The VWFC domain of Drosophila Sog posed a mixed chemical problem: the site combined β-strands bearing both nonpolar and basic side chains with a proline-rich, largely hydrophobic loop. An antibody Fv had to cover that nonpolar surface while accommodating the charges and backbone groups around it.

Target sequence: TECQFGKVLRELGSTWYADLGPPFGVMYCIKCECVAIPKKRRIVARVQCRNIKNECPPAKCDDPISLPGKCCKTCP

Starting Fv: VH: QVQLVQSGAEVKKPGASVKVSCKASGYIIGADLFHWVRQAPGQGLEWMGRIVFLIGDAKYAPRLQDRVTMTRDTSTSTVYMELSSLRSEDTAVYYCARMYEKEPDYWGQGTTVTVSS VL: DVVMTQSPLSLPVTLGQPASISCKSSQSLVDSDGDNMLNWFQQRPGQSPRRLIYEASNRDSGVPDRFSGSGSGTDFTLKISRVEAEDVGVYYCMQRLKMPLTFGQGTRLEIK

All structures and effects were computed, and none was measured experimentally. Binder residues carry H: (heavy) or L: (light), target residues have no prefix, and numbering is sequential along each chain. Each variant was built on and compared with the reference, the best design up to that point.

## Variant 1: H:Y27Q

Under H:Y27Q, predicted affinity fell sharply. The CDR-H1 tyrosine had no persistent target contact, and the glutamine variant could not be placed reliably, so contacts did not explain the loss. The ring may have supported the loop's shape.

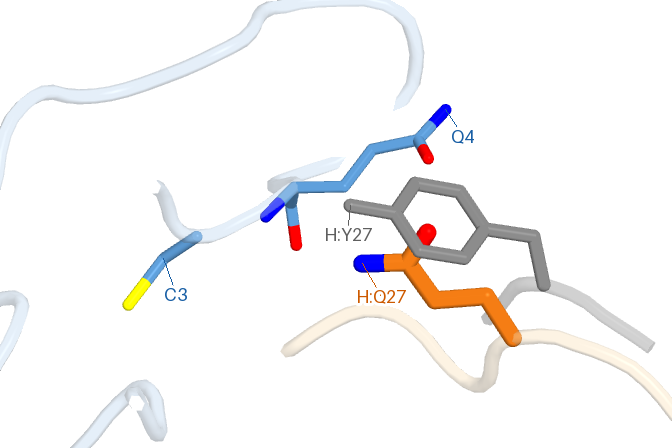
H:Y27Q near target C3 and Q4, with the old binder overlaid on the new pose (old side chain gray, new orange, target blue). Throughout, dashed lines are the polar contacts of just the one model drawn; the text counts only contacts that most of the models share.

## Variant 2: H:Y100R and L:R96M

Per the model, H:Y100R with L:R96M probably did not alter affinity. Neither residue at H:100 engaged the target steadily. In CDR-L3, methionine gave up the arginine's hydrogen bonds to the L20 and P22 backbone. New packing elsewhere, including H:I29 against F5 and V47, may have compensated. The pair was not kept.

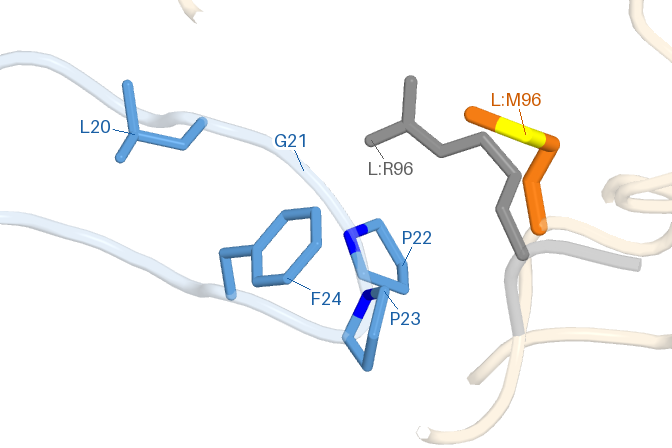
L:R96M beside the target loop from L20 to F24.

## Variant 3: H:L33P

Introducing H:L33P gave tighter predicted binding. The CDR-H1 leucine had contacted L20 and F24, whereas proline reached only L20. Reduced contact did not explain the gain, but proline restricts the backbone and may have favored the loop's bound shape. This variant became the reference.

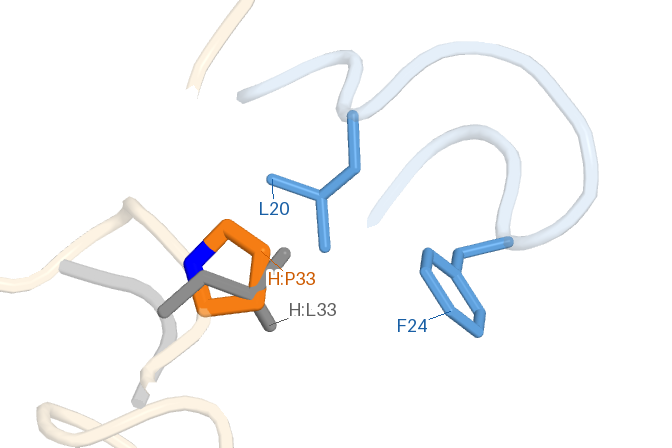
H:L33P with target L20 and F24.

## Variant 4: H:E101V

H:E101V was a slight gain for modelled binding. The CDR-H3 glutamate had lain against G6 and K7 without forming a salt bridge. Valine retained the K7 contact, and H:I29 picked up F5. Removing a charge that was not paired with the target may have lowered the cost of shedding water. The mutation was carried forward.

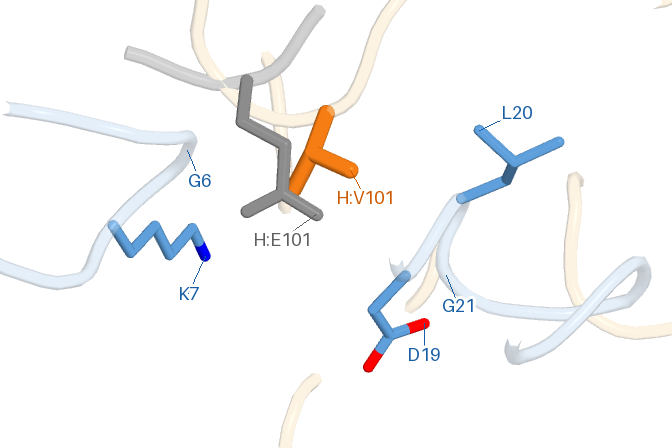
H:E101V with target G6, K7 and L20.

## Variant 5: L:M99E

L:M99E was predicted to disfavor complex formation. The CDR-L3 methionine had covered P23 and F24, while glutamate kept only P23, and H:H35 also lost F24. A carboxylate probably suited this nonpolar patch less well than a flexible hydrophobic chain.

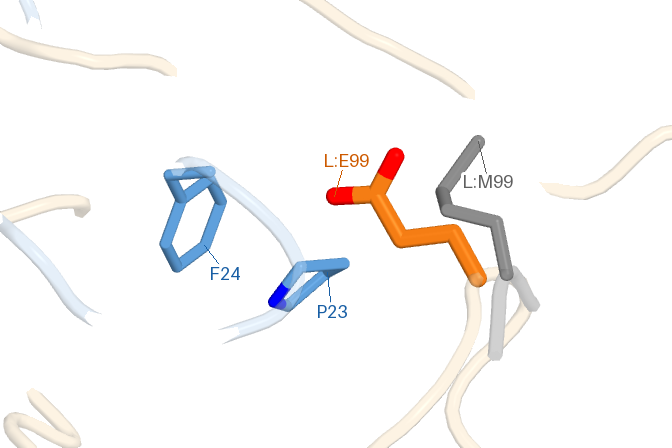
L:M99E with target P23 and F24, the old binder overlaid on the new pose.

## Variant 6: H:I29H and H:V52I

Under H:I29H and H:V52I, predicted affinity rose. In CDR-H1, isoleucine had touched only F5; histidine added V47 and C49, and its backbone hydrogen-bonded to that of C49. Nearby H:Y27 also reached V47. In CDR-H2, the larger H:I52 settled against L20, which valine had only grazed. Strand pairing and better filling were both plausible causes, but could not be separated. Both mutations entered the reference.

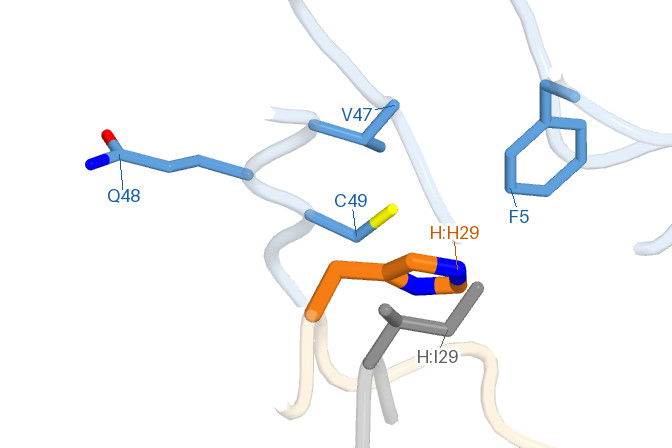
H:I29H with target F5, V47 and C49.

## Variant 7: H:H29T and H:K102V

According to the model, H:H29T with H:K102V probably left affinity unchanged. Threonine lost packing against F5 and C49 but preserved the V47 contact and the backbone hydrogen bond, which thus did not require histidine. In CDR-H3, valine added G6 to the lysine's contact with K7. The reference was retained.

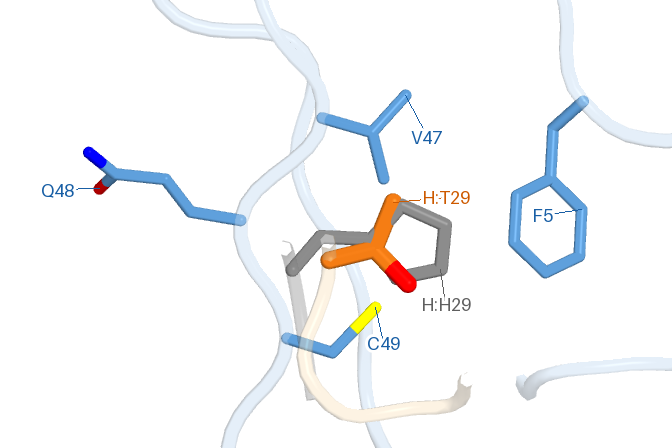
H:H29T with target F5, V47 and C49.

## Variant 8: L:D35N

Introducing L:D35N produced much looser predicted binding. The CDR-L1 aspartate had formed a salt bridge with K7, which asparagine scarcely reached. Because the two side chains are similar in size, the result pointed to the lost charge. A salt bridge from L:E55 to K7 appeared but did not rescue the variant.

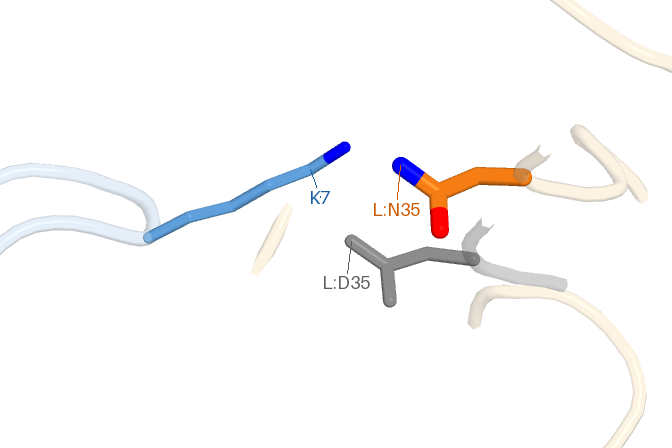
L:D35N with target K7.

## Variant 9: L:R96Y and L:M99F

L:R96Y with L:M99F was a large loss for modelled binding. Tyrosine only brushed P22 and P23, losing the hydrogen bonds to the L20 and P22 backbone. Phenylalanine kept P23 but not F24. Rigid rings may have fitted this loop less well than flexible chains, although neither mutation was tested alone.

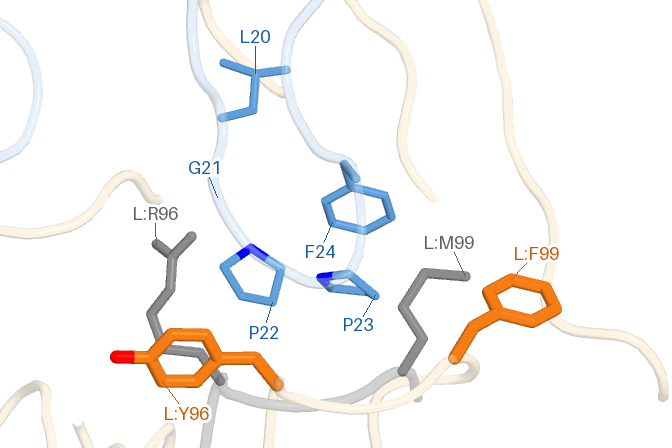
L:R96Y and L:M99F beside the target loop from L20 to F24.

## Variant 10: H:A31M and L:L97E

H:A31M with L:L97E likely disfavored complex formation in the model. Methionine extended the CDR-H1 alanine's contacts with F5, I30 and C49 to A18 and M27, but the backbone bond between H:H29 and C49 disappeared. In CDR-L3, glutamate largely gave up the leucine's contact with P22. Either crowding near the strand or charge beside the prolines could have been responsible.

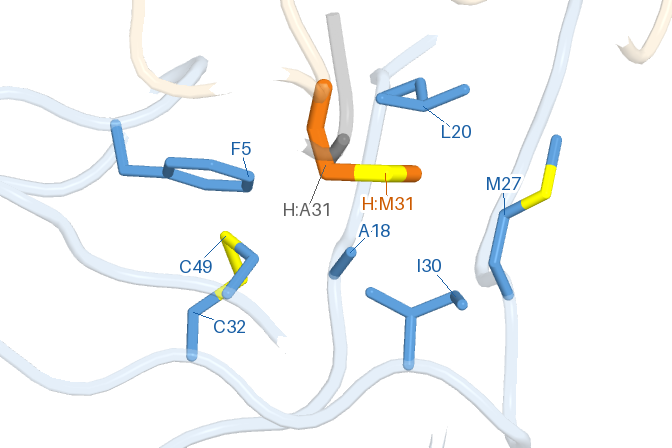
H:A31M with target F5, A18, M27, I30 and C49.

## Variant 11: H:Y27W and H:H29S

Under H:Y27W and H:H29S, computed affinity declined. Tryptophan kept R46 and V47 and added Q48, but lost the tyrosine's hydrogen bond to the V47 backbone. Serine retained the C49 backbone bond while shedding F5 and C49 packing. Threonine had done the same in variant 7 without a net penalty, which cast suspicion on tryptophan without isolating it.

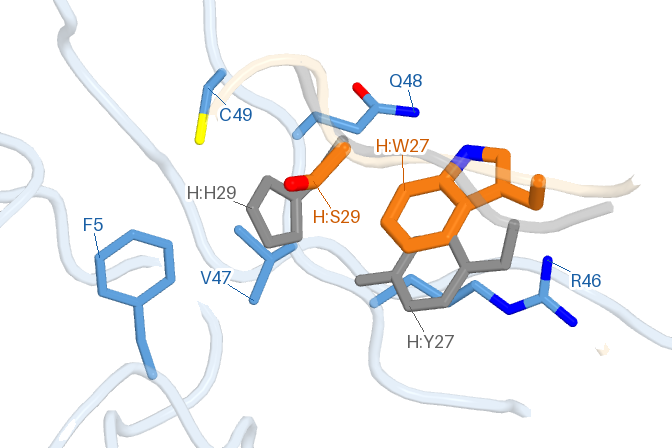
H:Y27W and H:H29S with target F5 and R46 to C49.

## Variant 12: H:Y100R and L:R96M

Per the model, H:Y100R with L:R96M probably lowered affinity in this background. H:R100 rested against F5, which tyrosine had only skimmed. L:M96 contacted F24 but again forfeited the hydrogen bonds to L20 and P22, and neighboring CDR-H3 residues lost contacts with F5, G6 and K7. Since the same pair had been neutral in variant 2, its cost appeared to depend on the surrounding interface.

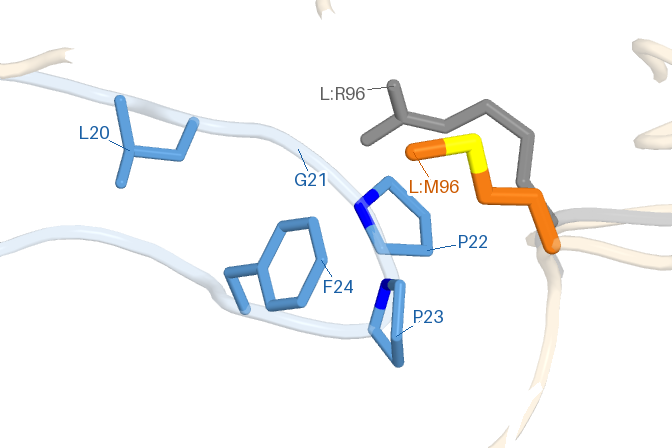
L:R96M with target L20, P22 and F24.

## Variant 13: H:K102E

Introducing H:K102E led to looser predicted binding. Glutamate kept the K7 contact, added G6 and hydrogen-bonded to Q4, so local contacts did not explain the result. Farther away, H:Y27 lost its V47 packing and H:H29 its backbone bond to C49, suggesting a shift that came at the expense of CDR-H1.

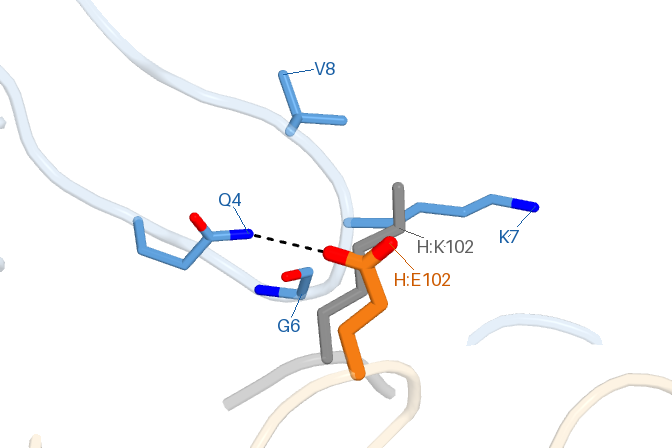
H:K102E with target Q4, G6 and K7.

## Variant 14: L:M37W

L:M37W was a loss for computed binding. Both side chains contacted K7 and P22 from CDR-L1, but with tryptophan present, L:D31 lost its salt bridge to K7 and its contact with P22. The bulky ring may have disturbed the arrangement around the lysine, despite a new salt bridge from L:E55.

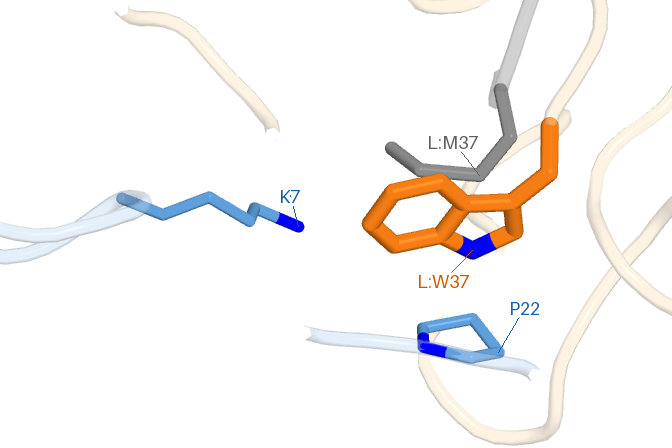
L:M37W with target K7 and P22.

## Variant 15: L:L97V

L:L97V was predicted to leave complex formation essentially unaffected. Leucine had rested on P22, whereas the shorter valine only grazed P22 and P23, and L:L101 gained F24. The position appeared to tolerate a smaller nonpolar residue, but the mutation was not adopted.

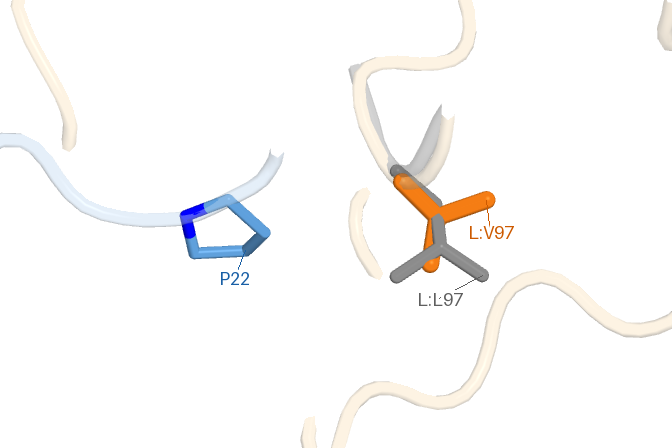
L:L97V with target P22.

## Variant 16: H:H29L and H:K102V

Under H:H29L and H:K102V, predicted affinity hardly moved. Leucine made no lasting contact, losing the histidine's packing and C49 backbone bond, and H:Y27 released V47. Valine again touched G6 as well as K7, while H:L54 gained a backbone hydrogen bond to N51 and H:I55 reached C29. These gains may have offset the CDR-H1 losses. The reference was unchanged.

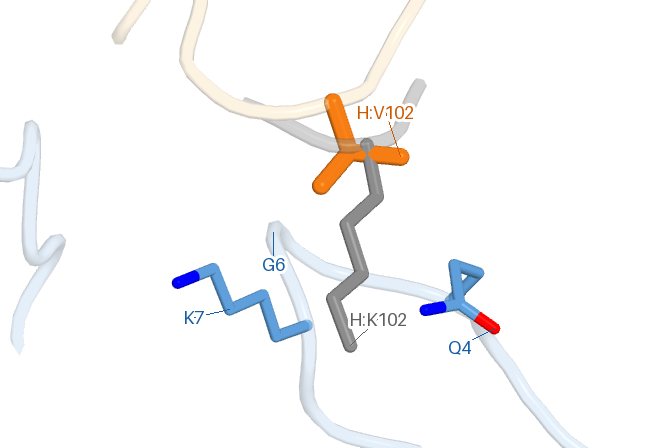
H:K102V with target Q4, G6 and K7.

## Final design

Variant 6 was the best design overall, carrying H:I29H, H:L33P, H:V52I and H:E101V. Its predicted binding was far better than that of the starting Fv, and its interface was modelled with moderate confidence.

Final Fv: VH: QVQLVQSGAEVKKPGASVKVSCKASGYIHGADPFHWVRQAPGQGLEWMGRIIFLIGDAKYAPRLQDRVTMTRDTSTSTVYMELSSLRSEDTAVYYCARMYVKEPDYWGQGTTVTVSS VL: DVVMTQSPLSLPVTLGQPASISCKSSQSLVDSDGDNMLNWFQQRPGQSPRRLIYEASNRDSGVPDRFSGSGSGTDFTLKISRVEAEDVGVYYCMQRLKMPLTFGQGTRLEIK

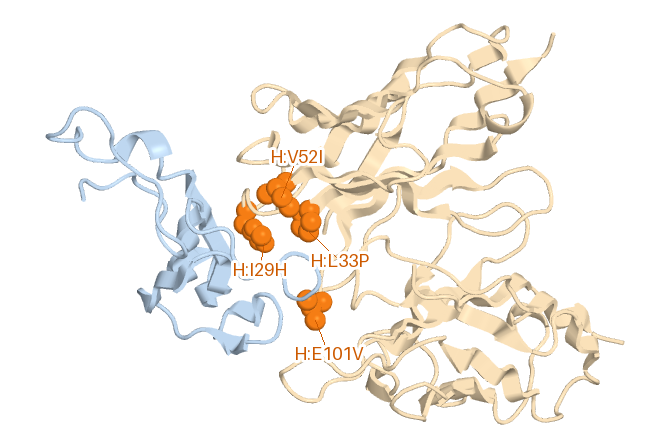
The final complex, with the target pale blue, the binder pale orange and the mutated side chains as orange spheres.

## What the predictions favored

Around target K7, the predictions favored an acidic cluster of L:D31, L:D33 and L:D35, with the clearest evidence for the charge at L:35. Beside it, methionine was preferred to tryptophan at L:37. Acid was not favored everywhere near K7: valine slightly outperformed glutamate at H:101, and lysine outperformed it at H:102.

Along the L20 to F24 loop, the preferred design paired a hydrogen-bond donor, L:R96, with nonpolar packing from L:M99, L:L101 and H:I52, while H:H35 and H:R50 lay against F24. Leucine or valine served at L:97, and proline was preferred to leucine at H:33. Glutamate at L:99 and the aromatic pair at L:96 and L:99 were disfavored.

On the strands, H:Y27 and H:H29 bonded to the V47 and C49 backbone, and H:A31, H:L54 and H:I55 covered the surface around I30. Tyrosine was best retained at H:27, whereas H:29 tolerated threonine or leucine alongside H:K102V. Variants with bulkier residues at H:27 or H:31 fared worse, although each carried a second mutation. Overall, the predictions favored preserving the K7 charge pairing and a close fit over enlarging side chains merely to add contacts.